Client: The site on this bacterial argininosuccinate lyase mixes acidic side chains with aromatic ones, largely on beta strands. How does a nanobody cover the greasy patches without burying charges that prefer water?

The target sequence is: MRVFGKIALAAVFMSLSAQAVAEDLEFLLGNETGVEIVGFYVSHPGTGSWEENLLEGDVLPSPGEVTVTIADGRDNCEYDIRTEFADGEFFEDYNLDLCELGAYVFQ

The starting nanobody is: QVQLVESGGGLVQAGGSLRLSCAASGSDLSLYQTGWYRQAPGKQRELVAAITRKGYILYADSVKGRFTLSRDNAKNTVYLQMNSLKPEDTAVYYCNVYIGERYWGQGTQVTVSS

The predicted pose of the binder on its target:
Amino acid sequence: MRVFGKIALAAVFMSLSAQAVAEDLEFLLGNETGVEIVGFYVSHPGTGSWEENLLEGDVLPSPGEVTVTIADGRDNCEYDIRTEFADGEFFEDYNLDLCELGAYVFQ
Amino acid sequence: QVQLVESGGGLVQAGGSLRLSCAASGSDLSLYQTGWYRQAPGKQRELVAAITRKGYILYADSVKGRFTLSRDNAKNTVYLQMNSLKPEDTAVYYCNVYIGERYWGQGTQVTVSS
């Protein structure tokens, strides 16, 4: 069984503030919109496709928050992101510096 | 042809306020995601604030509570009200719209002196 990518990206609620570990990025995804977030994708710039949904079929309710961990073993900070909402709305950003952002809260 | 024109930048003392405007032509901003980004010398461009088509708003943590994004659909203009400015807010501020690809304005300089 080869499903390592799903597990490694989804669920580390560890030492968020501690050390800005160079191999892992953590940031807060927040939802204050009144509509559930049903998808959250992070990919490397220039890949041309979105990777797996980091929520893995779960939803982020409103109000709600979740710590997102990116554990891909790289020290780069720039990622493309896509956030999808239950009402069909979405937000996409490219080359976003996730090391400096800290929190990503929709309202 | 989509064009974005930023205005409202300038030199201001710490604690002061500025209001940036981004007037669009050639496209209706209310149909698309728009936002404000900034780039300080020696740094990468970073998100400041954005608004989705349906009006959901995202703020960078560093500006939350101090900056307010608003959109005036009748004027096809997006605003960034910047209060309690700090020297670290010094940057060139850009607006953009995403219509299958990104369209950027020329940028407006904001300089906050201590």

Consultant: We can compare each variant with the reference, the best design so far. All structures and binding outcomes here are computed judgments of the interface, untested by experiment. Numbering runs sequentially along each chain, without an antibody scheme.

Client: What about changing the binder's leucine 58 to phenylalanine in CDR2 and arginine 102 to lysine in CDR3?

Consultant: The variant ranks lower. Leu58 lies against the target's Phe91, Tyr104, Val105 and Phe106, whereas phenylalanine keeps only Tyr104 and Phe106. Lys102 preserves the salt bridge to target Asp93, so a poorer fit at 58 is the likelier cause.

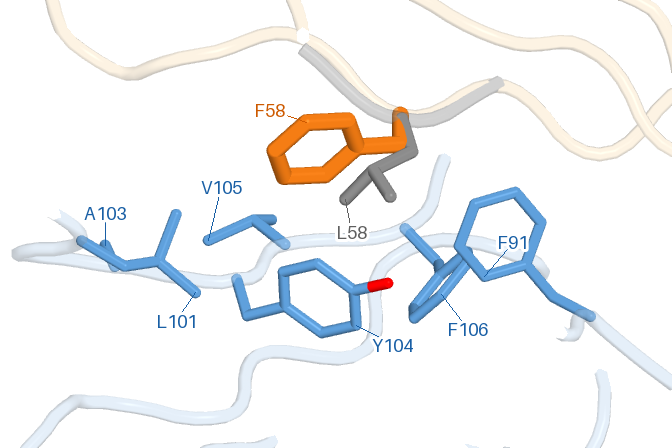
Leucine 58 to phenylalanine near target Phe91, Tyr104, Val105 and Phe106, with the old side chain gray, the new one orange and target residues blue. Each close-up shows one of several predicted models, with close polar atoms joined by dashes; the text counts only contacts that most of the models share.

Client: Tyrosine 56 to serine with isoleucine 57 to valine, both in CDR2?

Consultant: That brings a large predicted loss, with no reliable docking. Binder Tyr56 normally covers the target's Thr33, Val35, Phe85, Asp87 and Glu89 and hydrogen-bonds to Asp87. Serine is probably too small for that. Ile57 bonds to target Gln107 through backbone atoms, which valine also has.

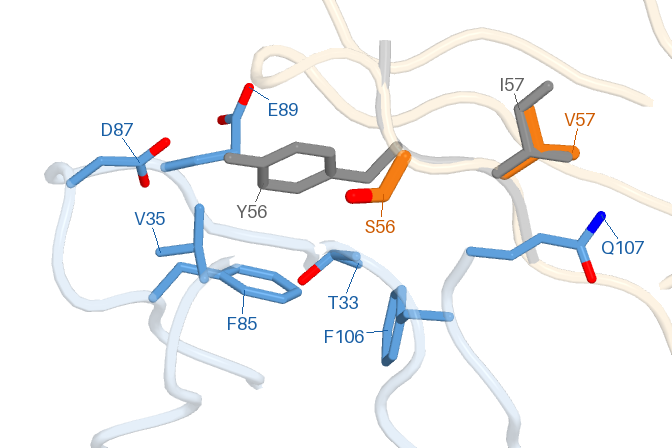
Tyrosine 56 to serine and isoleucine 57 to valine, laid onto the earlier pose near target Phe85, Asp87 and Gln107.

Client: Lysine 54 to histidine and tyrosine 59 to histidine, in the same loop?

Consultant: Predicted affinity decreases sharply, and the pose becomes uncertain. In the reference, Lys54 rests against the target's acidic Asp87 and Glu89, and Tyr59 against its Gln107. Histidine is shorter and mostly neutral, so either mutation could be responsible.

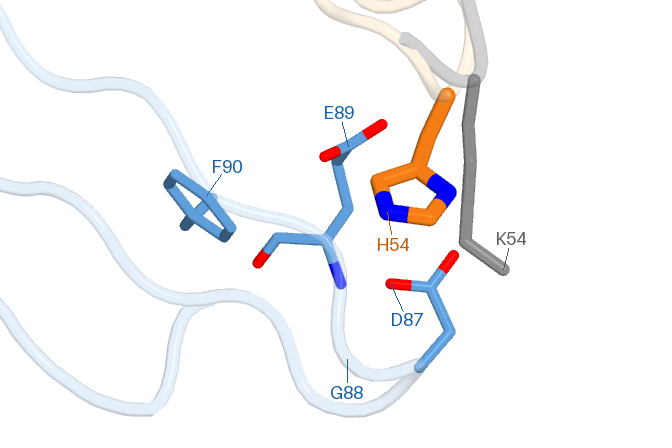
Lysine 54 to histidine, laid onto the earlier pose near target Asp87 and Glu89.

Client: Glycine 55 to proline with isoleucine 57 to tyrosine, also in CDR2?

Consultant: The predicted effect is about neutral, so the reference stays. Proline gives up glycine's faint touch on target Gln107, while Tyr57 keeps the backbone bond and leans on that residue. Binder Lys54 gains a salt bridge to target Asp87, but added contacts need not improve a design.

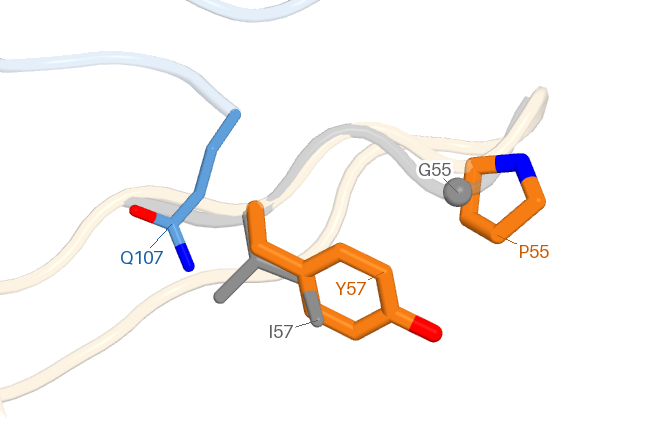
Isoleucine 57 to tyrosine and glycine 55 to proline, with target Gln107.

Client: And CDR2's threonine 52 to tyrosine with arginine 53 to glutamate?

Consultant: This ranks far lower and has no dependable pose. Thr52 hydrogen-bonds to target Glu89 and nestles against Phe91, while Arg53 forms a salt bridge with Glu89. Tyrosine may crowd the spot, and glutamate would face a like charge.

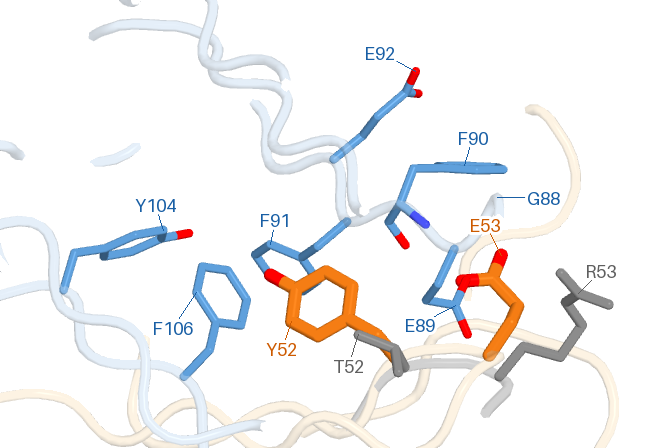
Threonine 52 to tyrosine and arginine 53 to glutamate, laid onto the earlier pose near target Glu89 and Phe91.

Client: In CDR3, tyrosine 98 to isoleucine and isoleucine 99 to alanine?

Consultant: A predicted gain, and both mutations enter the reference. Tyr98's hydrogen bond and packing with target Tyr94 give way to Ile98 grazing target Glu92. Position 99 makes no lasting contact either way, so the contacts don't explain the gain.

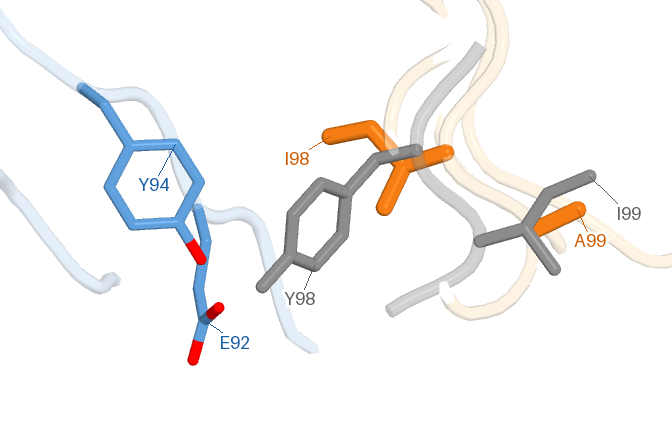
Tyrosine 98 to isoleucine and isoleucine 99 to alanine, with target Glu92 and Tyr94.

Client: Arginine 53 to histidine with tyrosine 56 to alanine, back in CDR2?

Consultant: The predicted effect is strongly negative, with no convincing placement. Histidine could in principle keep Arg53's backbone bond to target Glu89. Alanine cannot replace Tyr56's ring or hydroxyl, making it the stronger suspect.

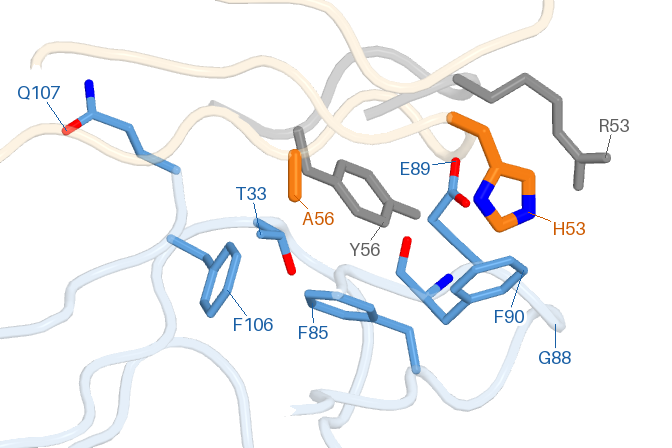
Tyrosine 56 to alanine and arginine 53 to histidine, laid onto the earlier pose near target Thr33, Phe85 and Glu89.

Client: Arginine 53 to phenylalanine with arginine 102 to leucine?

Consultant: Predicted affinity decreases. Phe53 retains the backbone bond to target Glu89, and Leu102 trades the salt bridge with target Asp93 for contact with Tyr94. Removing two positive charges near an acidic surface may hurt, though their effects can't be separated.

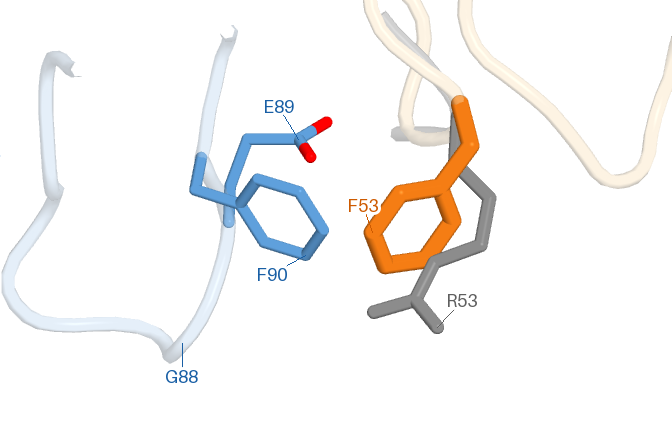
Arginine 53 to phenylalanine, with target Gly88, Glu89 and Phe90.

Client: Lysine 54 to serine with isoleucine 57 to threonine?

Consultant: It ranks lower. Both new CDR2 residues keep their backbone bonds and add hydrogen bonds, Ser54 to target Glu89 and Thr57 to target Gln107. However, lysine's packing on Asp87 and Glu89 disappears along with its charge, which may outweigh those additions.

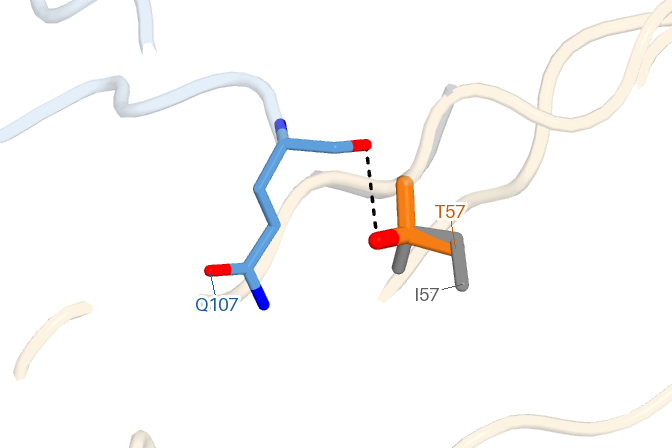
Isoleucine 57 to threonine, with target Gln107.

Client: Alanine 50 to phenylalanine alone, at the start of CDR2?

Consultant: The predicted loss is large. Both side chains touch target Phe91, and binder Arg53 even gains contacts with target Glu89 and Phe90. The contacts offer no clear cause, but the ring may be too bulky for a space that suits a methyl group.

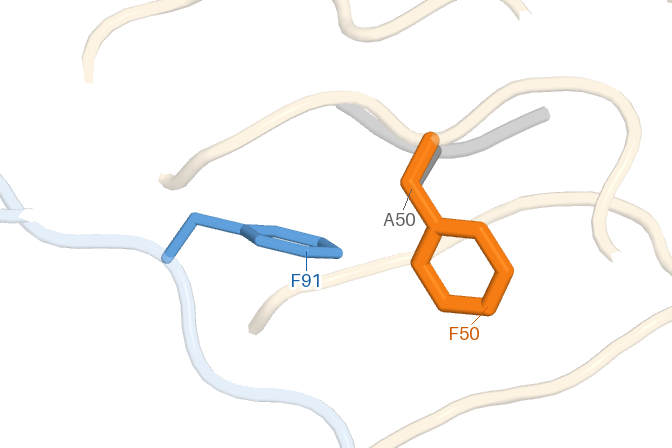
Alanine 50 to phenylalanine, with target Phe91.

Client: Tyrosine 56 to phenylalanine with isoleucine 57 to phenylalanine?

Consultant: The predicted effect is negative. Phe56 still covers the target's Thr33, Val35, Phe85 and Glu89 but loses Asp87, hydrogen bond included. Phe57 keeps the backbone bond to target Gln107. This suggests the hydroxyl at 56 matters, though it isn't tested alone.

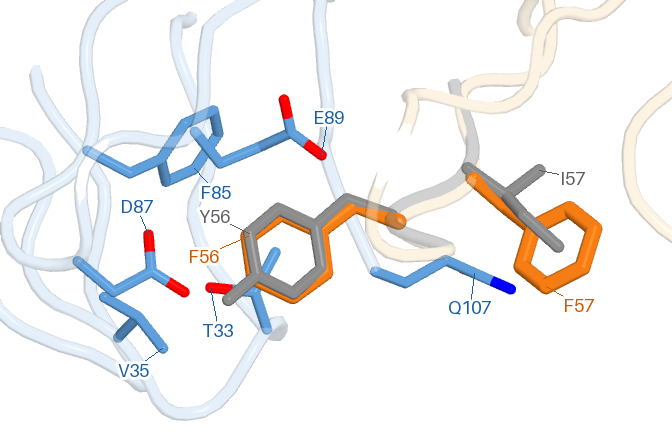
Tyrosine 56 and isoleucine 57 each to phenylalanine, with target Val35, Phe85, Asp87 and Gln107.

Client: Threonine 52 to serine with tyrosine 56 to glutamate?

Consultant: Predicted affinity decreases steeply, and no trustworthy pose emerges. Serine lacks the methyl group that may help Thr52 sit against target Phe91. Glutamate replaces the ring with a charge that the target's Asp87 and Glu89 would probably repel.

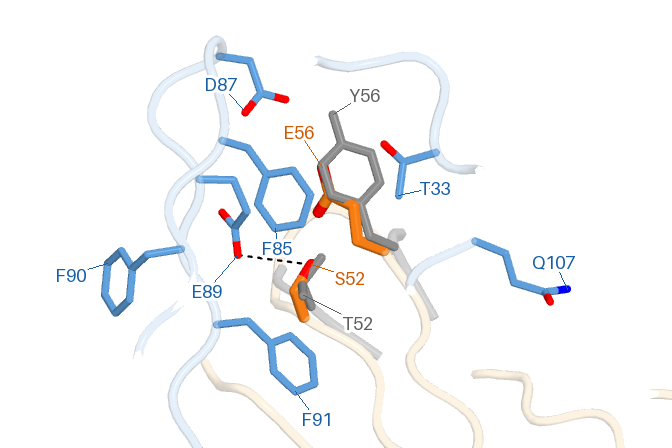
Tyrosine 56 to glutamate and threonine 52 to serine, laid onto the earlier pose near target Asp87, Glu89 and Phe91.

Client: Arginine 102 to glutamate alone, in CDR3?

Consultant: Predicted affinity increases, and this becomes the reference. The salt bridge to target Asp93 goes, and Glu102 lies against target Tyr94 instead. Why an acid helps is unclear, since leucine makes that contact too. The bridge appears dispensable, which shifts suspicion for that earlier loss toward binder Phe53.

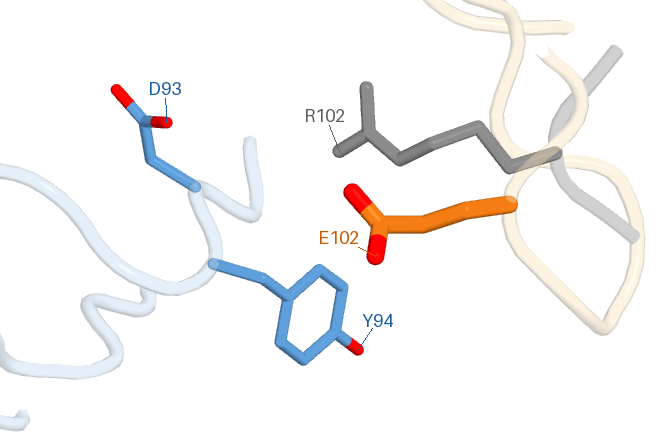
Arginine 102 to glutamate, with target Asp93 and Tyr94.

Client: Glycine 100 to arginine with glutamate 102 to proline, in the same loop?

Consultant: The variant ranks higher, and both mutations carry forward. Where glycine made no steady contact, Arg100 forms a salt bridge with target Asp80 and lies against Tyr94, which Pro102 leaves. Binder Ile98 now reaches target Phe91, while framework Tyr37 loses target Asp93. Arginine suits an acid beside an aromatic ring, and proline may stiffen the loop, but neither earns the credit alone.

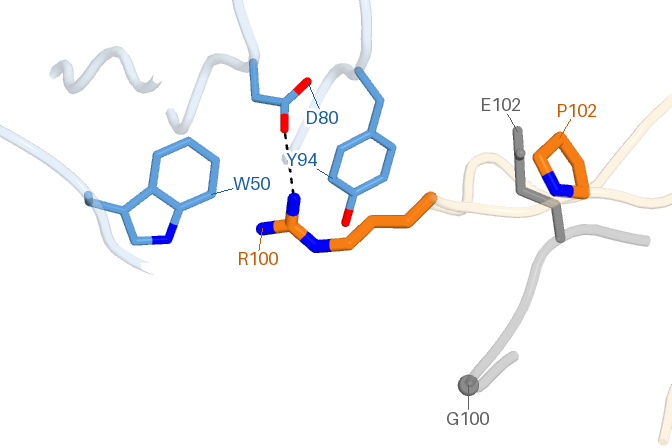
Glycine 100 to arginine and glutamate 102 to proline, with the old binder laid onto the new pose near target Trp50, Asp80 and Tyr94.

Client: Tyrosine 56 to valine by itself?

Consultant: That produces a large predicted loss. Valine touches only target Phe106, abandoning all of tyrosine's partners, and binder Lys54 loses target Asp87. This isolates position 56 and supports the inference that it needs a ring's reach.

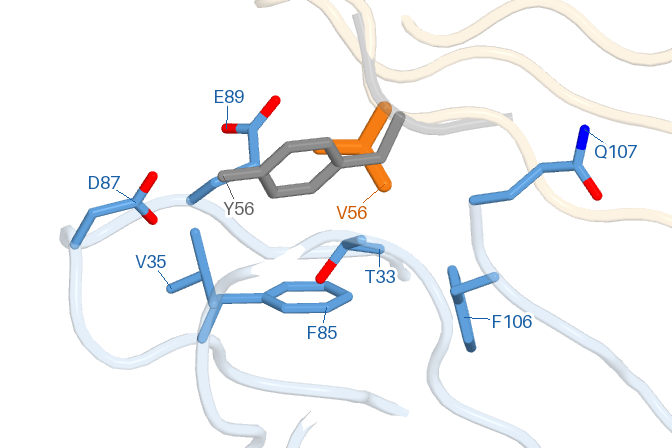
Tyrosine 56 to valine, with target Thr33, Val35, Phe85, Asp87 and Phe106.

Client: Threonine 52 to aspartate in CDR2 with arginine 100 to valine in CDR3?

Consultant: It ranks far lower, without a credible pose. Aspartate would put a negative charge beside target Glu89, and valine cannot form Arg100's salt bridge with target Asp80. Either could be costly.

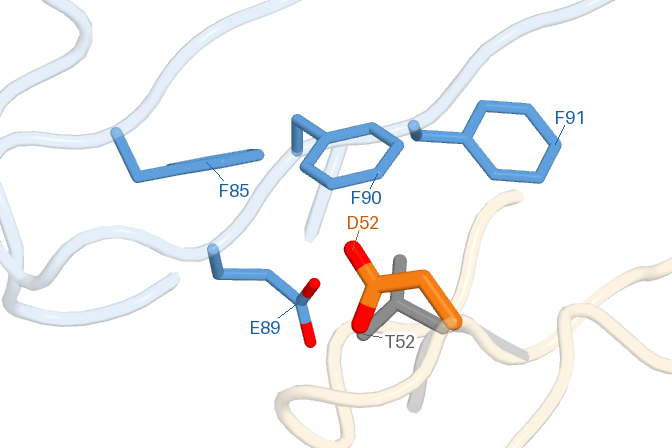
Threonine 52 to aspartate, laid onto the earlier pose near target Glu89 and Phe91.

Client: Which design is best overall?

Consultant: The one carrying Ile98, Ala99, Arg100 and Pro102, all in CDR3. It ranks far higher than the start, with a confidently predicted interface.

Its sequence is: QVQLVESGGGLVQAGGSLRLSCAASGSDLSLYQTGWYRQAPGKQRELVAAITRKGYILYADSVKGRFTLSRDNAKNTVYLQMNSLKPEDTAVYYCNVIAREPYWGQGTQVTVSS

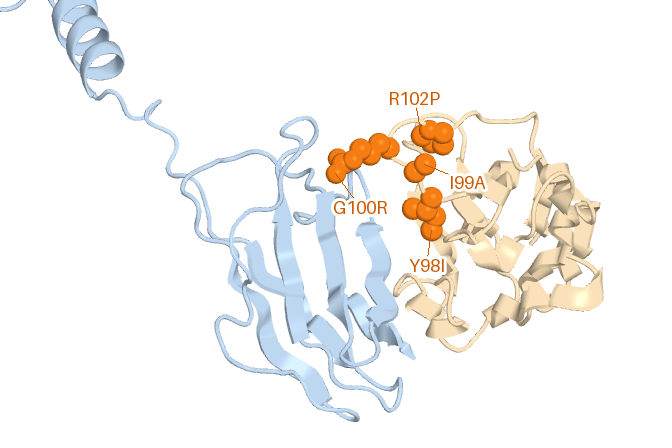
The whole final complex, with the target pale blue, the binder pale orange and side chains that differ from the start as orange spheres.

Client: So what does this target want from a binder?

Consultant: The predictions favor keeping CDR2 intact. Binder Tyr56 has the clearest case, with its ring against the target's Thr33, Val35 and Phe85 and a hydrogen bond to Asp87. Around target Phe91, they favor a small Ala50 and, less certainly, Thr52 and Leu58. Arg53 and Lys54 appear to suit the acidic stretch around target Glu89, while position 57 binds through its backbone and seems more tolerant. In CDR3, they favor Ile98 and Arg100 beside target Tyr94, with the arginine reaching Asp80, and need no positive charge at 102. They argue against bulk at 50, losing the ring at 56 and, with only paired mutations as evidence, acids at 52, 53 or 56.